# Fitting an antibody to holo-[acyl-carrier-protein] synthase

This site on holo-[acyl-carrier-protein] synthase from Phycisphaerae mixes positively charged arginines with aromatic side chains and a loop rich in small residues. A binder has to cover the greasy parts while compensating any polar group it takes away from water.

Target sequence: MTRVIAHGIDLVDVARIEKSLTDHGQRFIDRCFTQQEAEYAQSAKAPRDIERFAARFAAKEAVLKSLGTGWASGIAWTDVEVRRLPSGVPTIHVSGKAAEIAQGLGITEFHLSLSHTPTQAMASVIACGPA

Starting antibody Fv: VH: QVQLVQSGAEVKKPGSSVKVSCKASGGDFYLYAMHWVRQAPGQGLEWMGGIDPLFMAQDYNQRFKGRVTITADESTSTAYMELSSLRSEDTAVYYCARQSDKNDRFGLLEYWGQGTLVTVSS VL: DIVMTQTPLSLSVTPGQPASISCRSSQSLLSSNGKNYLHWYLQKPGQSPQLLIYFDSNRASGVPDRFSGSGSGTDFTLKISRVEAEDVGVYYCMQSLQSPPTFGQGTKLEIK

In silico complex, binder last:
Amino acid sequence: MTRVIAHGIDLVDVARIEKSLTDHGQRFIDRCFTQQEAEYAQSAKAPRDIERFAARFAAKEAVLKSLGTGWASGIAWTDVEVRRLPSGVPTIHVSGKAAEIAQGLGITEFHLSLSHTPTQAMASVIACGPA
Amino acid sequence: QVQLVQSGAEVKKPGSSVKVSCKASGGDFYLYAMHWVRQAPGQGLEWMGGIDPLFMAQDYNQRFKGRVTITADESTSTAYMELSSLRSEDTAVYYCARQSDKNDRFGLLEYWGQGTLVTVSS
Amino acid sequence: DIVMTQTPLSLSVTPGQPASISCRSSQSLLSSNGKNYLHWYLQKPGQSPQLLIYFDSNRASGVPDRFSGSGSGTDFTLKISRVEAEDVGVYYCMQSLQSPPTFGQGTKLEIK
């Protein structure tokens, strides 16, 4: 039996991500996304690659909101990784400081839903742990 | 080469506000957090807060909550710290410090401005 | 907040002699990733602070190898094997494990 510990939601303009990619290139990618996330996003042709980046960005924001912590404690964007199950269903993996905070809150799993249009990406995250 | 240049010294009366600027060059302003640390005369260092443009979020030391506002303007590569309702004990040197972009010490306060003396006296 | 306590608060050292500064935290700074989130800064007279040691024992760029950090959990030490005149200033330990980051009171190092 699991219980809901926290919920986070985030909405990201695709144009914001496109501007960041245009203005900062690989440095933006390296600071915000894991290698696996970048490879998945870039395997698609424009504009789907940008939409994939935006979805991952929204997911990271939603996870950080669900943790309810100040960022100055050392959370990196790459502490949160969107992965894909063999089925294609997206999942969340946390590492580093984000994992420490999640453990302290009793969180053992995150449930992720992603949706997007050409102009916006949205992520919803439910953080759960044992009852 | 990351450089941080702060606005000049200020003399303020109790109850007023001060806004200190920190202009960054030599790096990607948008990608890295900017922090503010103060040092009262003859005293140690105290973290006040910071802003991370990628998170579009501030984080504040609760000791200053309600009095400090930290903002950033990417178009000018400038961060600002505004402290309101000034008291004599707010007399201090105010530093901006940008987080490290080096992988082995990411997030640590590595690049520092020259400091801005704010004197609060009646 | 995590309280950082430095000892001694002041140190007067003959050039060429060793110096040791202790820092104790009110709770463990060891992360599950195996790192101690304890760092050392030096503020030379009239200058801004500069990063000296990060994650307990790693020297920042350009820091001479006579500086070394060690410790674990709640007790940390900065050592200078042979103090030189350029080492004068105030040394601060700082934790970055939790927000707000907090500093020790500082240890002023002077030359006899």

Antibody residues are labelled heavy or light and numbered sequentially along each chain; unlabelled residues belong to the target. All structures and outcomes here are computed, with nothing measured at the bench.

## Trial 1: heavy L31I, Y32A and D59N, light S96R

Heavy L31 lies against H24, R27 and F28, heavy Y32 hydrogen-bonds to R31, heavy D59 meets W71 and A72, and light S96 grazes S73. The variant ranks far worse than the start, which remains the current lead. No reliable pose emerges to show which substitution is responsible.

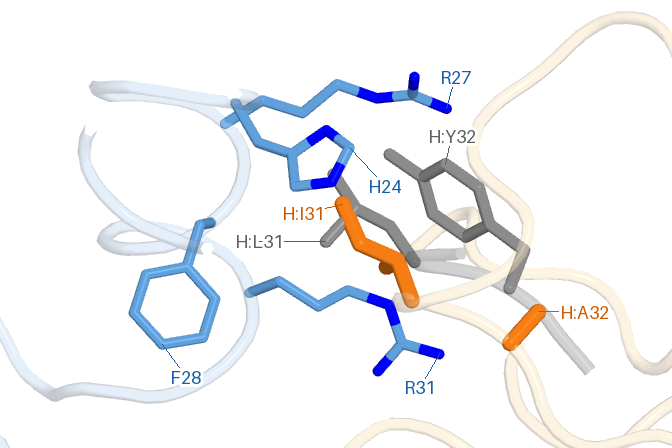
Heavy L31I and Y32A, old side chains gray and new ones orange, with target H24, R27, F28 and R31 in blue. In every panel, a dashed line is a polar contact in that particular model; the description keeps to bonds found in a majority of the models.

## Trial 2: heavy M56R, light Y37V

Heavy M56 rests on R16, while light Y37 has no steady partner. The pair ranks better and is carried forward. Heavy R56 sits beside the like-charged R16, which hardly explains the result. New hydrogen bonds from heavy D28 to H24 and heavy Y30 to R16 may contribute.

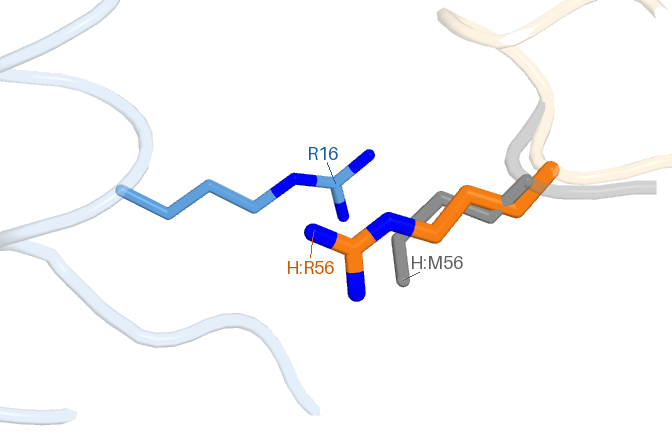
Heavy M56R with target R16.

## Trial 3: heavy L54D and A57L

Heavy L54 nestles among R31, C32, F57 and W77, and heavy A57 touches W71. Replacing both brings a large predicted loss. The pose is uncertain, but burying a carboxylate among mostly nonpolar neighbours is a plausible cost.

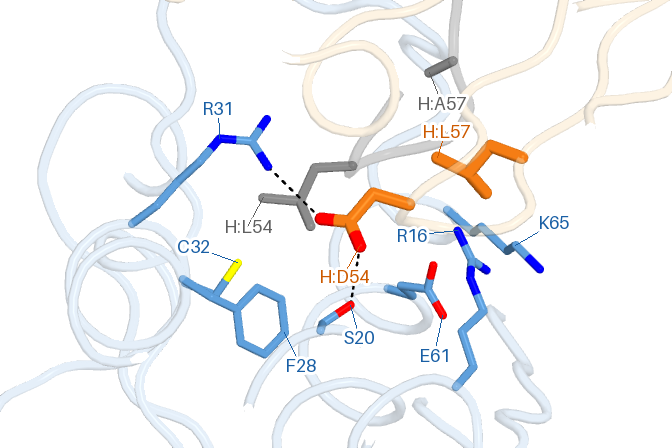
Heavy L54D and A57L with target F28, R31 and C32.

## Trial 4: heavy A57V and D104W

Heavy A57 contacts W71, and heavy D104 forms a salt bridge with R31. The substitutions are predicted to be tolerated, leaving the current lead unchanged. Both new side chains keep those partners, and tryptophan lying against arginine may offset the missing bridge.

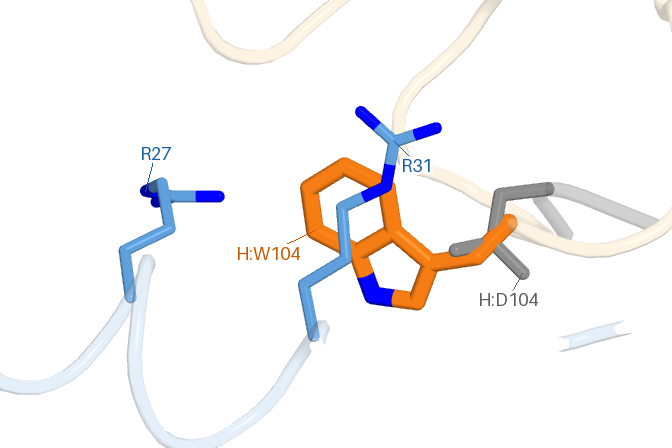
Heavy D104W with target R27 and R31.

## Trial 5: heavy F106D, light S99A

Heavy F106 covers G74, and light S99 brushes S73. This combination is computed to be unfavorable. Light A99 reaches A72, but the aspartate only skims the target loop and heavy D104 loses its bridge to R31. An aromatic face probably suits the flat glycine backbone better.

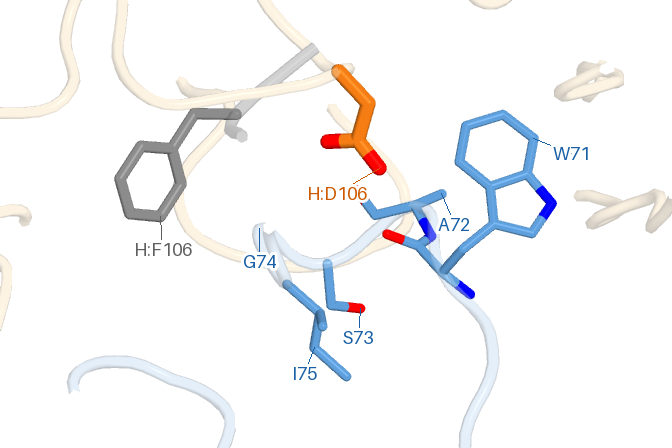
Heavy F106D with target W71, G74 and I75, the old binder laid onto the new pose.

## Trial 6: heavy L54K and D104S

Heavy L54 occupies the pocket by C32, F57 and W77, while heavy D104 pairs with R31. The design ranks far worse and has no dependable pose. Together with trial 3, this suggests that the pocket resists either charge, though neither substitution is tested alone.

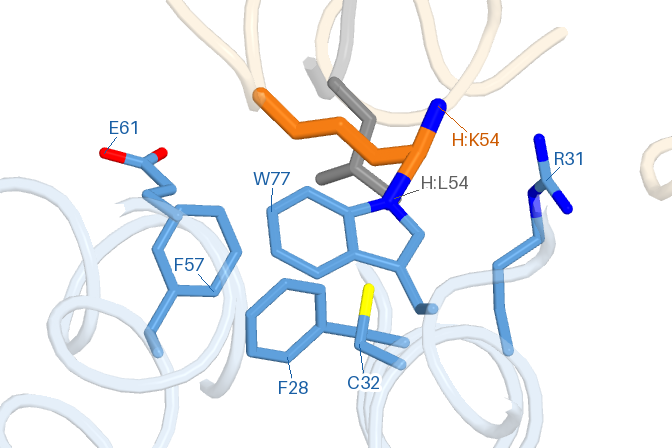
Heavy L54K with target C32, F57 and W77.

## Trial 7: heavy H35F and F55V

Heavy H35 touches W71, and heavy F55 spans L64, W71, A76 and W77. The change is predicted to be very damaging. Heavy F35 retains W71, but the valine keeps only W77. Lost packing with little to replace it may be the cause, as may the loss of histidine's polarity.

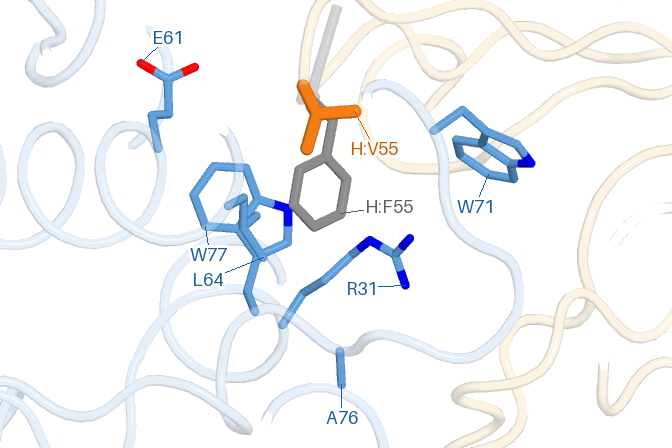
Heavy F55V with target L64, W71 and W77.

## Trial 8: heavy Y32T and F55G

Heavy Y32 hydrogen-bonds to R27, and heavy F55 reaches both W71 and W77. The result is a predicted loss. Both replacements make only glancing contact, so the smaller side chains seem to give up more than new backbone hydrogen bonds nearby recover.

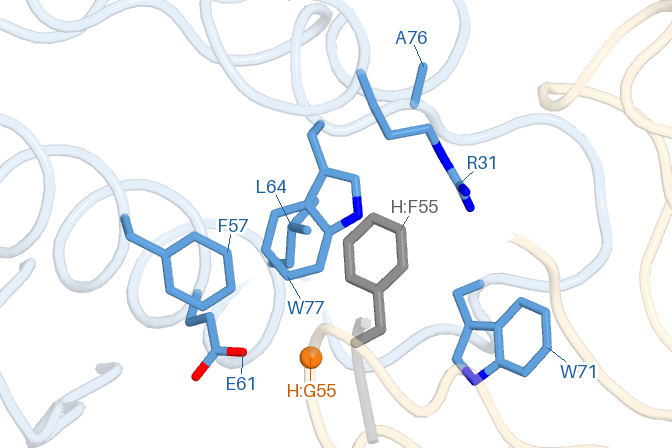
Heavy F55G with target L64, W71 and W77.

## Trial 9: heavy Y30F and D59W

Heavy Y30 hydrogen-bonds to R16 and leans on H24, while heavy D59 meets W71. The variant ranks about the same and is not kept. Heavy F30 rests against R16 and heavy W59 covers G70 and W71, perhaps balancing the W71 contacts lost by heavy A33 and heavy D52.

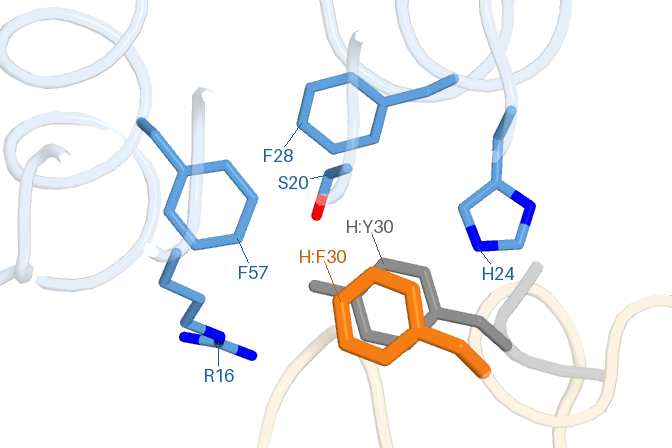
Heavy Y30F with target R16, S20 and H24.

## Trial 10: heavy D52N, light S99A

Heavy D52 bridges to R31 and hydrogen-bonds to W71, while light S99 just reaches S73. The pair is computed to be favorable and joins the current lead. Heavy N52 keeps only packing against W71, while light A99 touches A72 and bonds through its backbone to S73. A better fit along this loop may be the reason, though trial 5 shows that light S99A guarantees no gain.

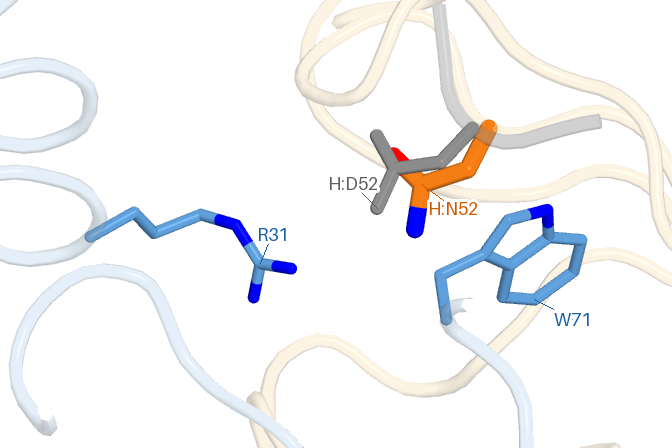
Heavy D52N with target R31 and W71.

## Trial 11: heavy F55L and D104S

Heavy F55 now contacts W71, I75 and W77, whereas heavy D104 only skirts R31 and the loop. A large predicted loss follows. Leucine retains both tryptophans and serine hydrogen-bonds to R31, so the local contacts explain little. The lost backbone bond from heavy R105 to G74 may matter.

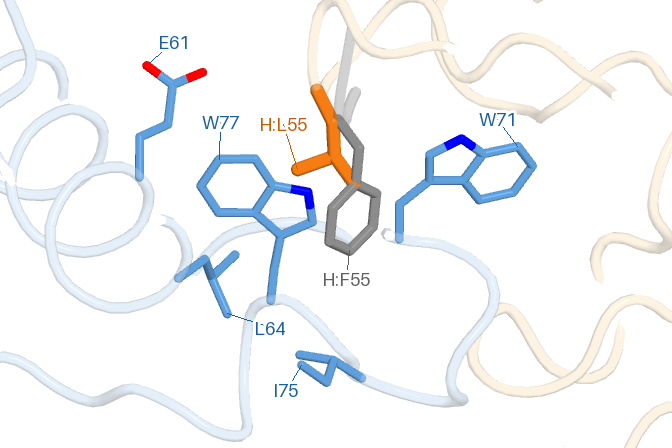
Heavy F55L with target W71, I75 and W77.

## Trial 12: heavy F55A, Q99E, D101E and G107H

Heavy F55 lies against W71, I75 and W77, heavy Q99 grazes W71, and heavy D101 and heavy G107 lack steady contacts. The set is predicted to be advantageous and becomes the current lead.

Heavy E99 bridges to R31, and heavy E101 to R27. Heavy H107 lines W71, A72 and S73, hydrogen-bonding to the last. Alanine keeps only W77, so the new contacts may compensate for the missing ring, though no single substitution can take the credit.

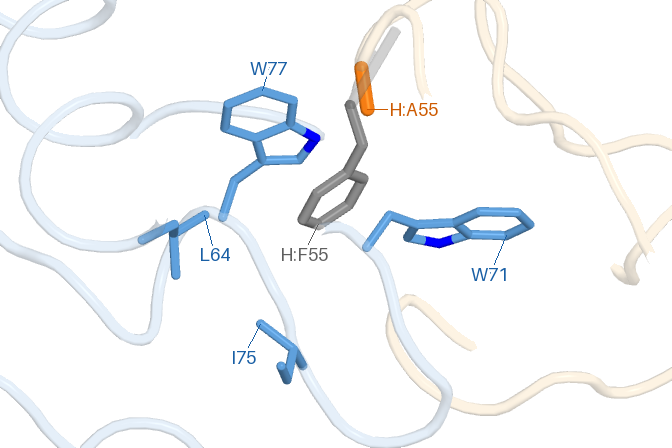
Heavy F55A with target W71, I75 and W77.

## Trial 13: heavy R56E and E99Q

Heavy R56 sits by R16, and heavy E99 pairs with R31. This design ranks far worse. Heavy E56 gains a salt bridge to R16, but the glutamine scarcely reaches R31 and heavy H107 loses some contact with S73. Pairing with R31 may be worth more than pairing with R16.

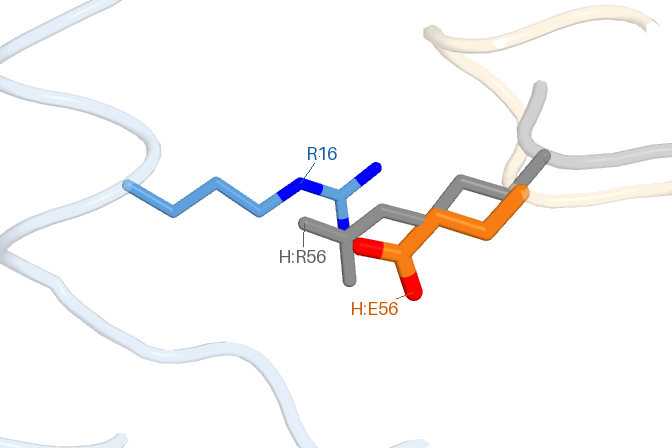
Heavy R56E with target R16.

## Trial 14: heavy L54V and F106D

Heavy L54 contacts F28, C32, F57 and W77, and heavy F106 rests on G74. The substitutions are computed to be strongly unfavorable. Valine misses C32, and aspartate trades G74 for a bridge to R31. An underfilled pocket and two lost backbone bonds to the loop could both contribute.

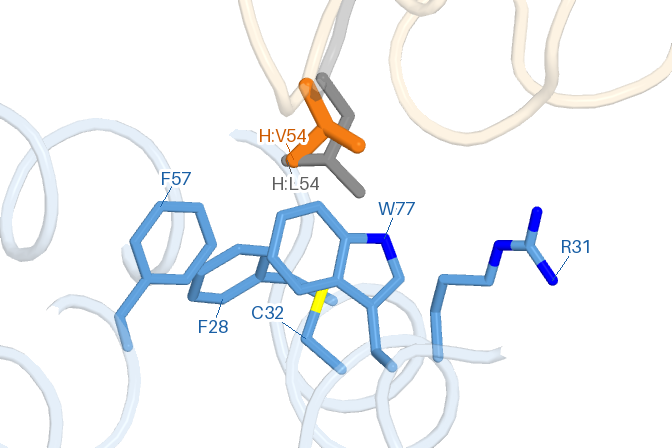
Heavy L54V with target F28, C32, F57 and W77.

## Trial 15: heavy H35L and A57F

Heavy H35 presses against W71, which heavy A57 now only brushes. The pair ranks worse. The new phenylalanine covers G70 and W71, but leucine makes no steady contact and heavy E101 loses its bridge to R27. Those losses apparently outweigh the added packing.

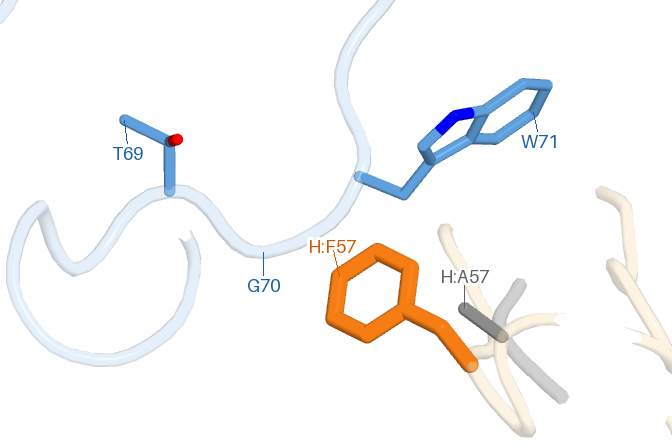
Heavy A57F with target T69, G70 and W71.

## Trial 16: heavy L54I and H107Y

Heavy L54 fills the nonpolar pocket, and heavy H107 runs along W71, A72 and S73. The outcome is a predicted gain, and both substitutions are kept. Each preserves its predecessor's contacts, while heavy Y30 adds F28. A closer fit in shape is a possible explanation.

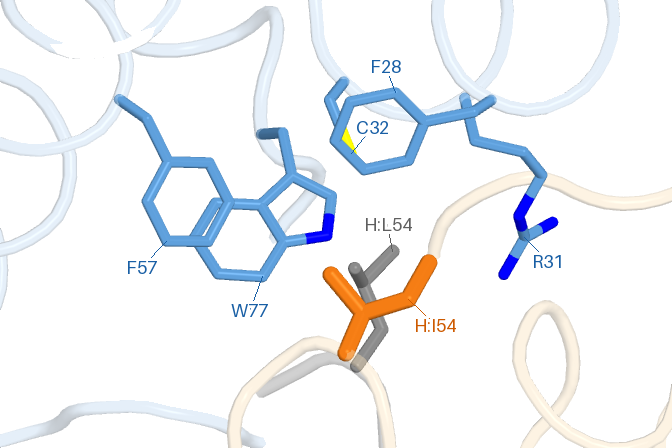
Heavy L54I with target F28, C32, F57 and W77.

## What this target wants

The best design comes from trial 16 and ranks far better than the start, with a confidently predicted interface. It carries heavy D52N, L54I, F55A, M56R, Q99E, D101E and G107Y, plus light Y37V and S99A.

Final sequence: VH: QVQLVQSGAEVKKPGSSVKVSCKASGGDFYLYAMHWVRQAPGQGLEWMGGINPIARAQDYNQRFKGRVTITADESTSTAYMELSSLRSEDTAVYYCARESEKNDRFYLLEYWGQGTLVTVSS VL: DIVMTQTPLSLSVTPGQPASISCRSSQSLLSSNGKNVLHWYLQKPGQSPQLLIYFDSNRASGVPDRFSGSGSGTDFTLKISRVEAEDVGVYYCMQSLQAPPTFGQGTKLEIK

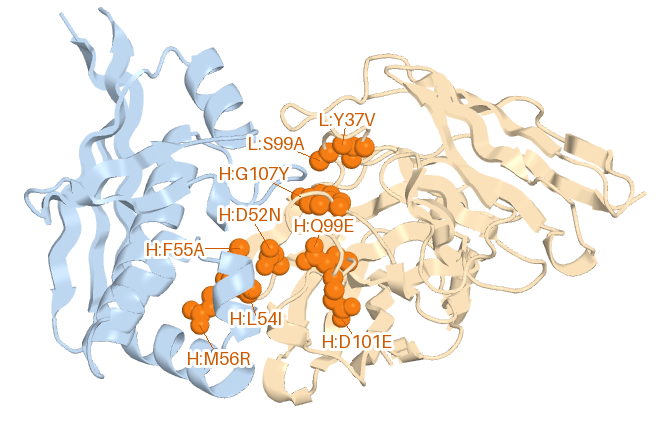
The final complex, target pale blue and binder pale orange, with side chains that differ from the start as orange spheres.

The predictions favor isoleucine or leucine at heavy 54, against F28, C32, F57 and W77, and glutamate at heavy 99, facing R31. They also favor aromatics at heavy 106 and 107, supported by backbone hydrogen bonds to S73 and G74. Heavy H35 and heavy N52 flank W71, while heavy Y30 and heavy L31 cover H24 and F28.

Because the substitutions come in groups, the warnings are inferences too: avoid a charge or a shorter side chain at heavy 54, aspartate at heavy 106, and nonpolar replacements at heavy 35. Shrinking heavy F55 is favored only alongside new contacts from the heavy chain's third binding loop, and an added salt bridge is no assurance of a predicted gain when contacts with the target loop are lost.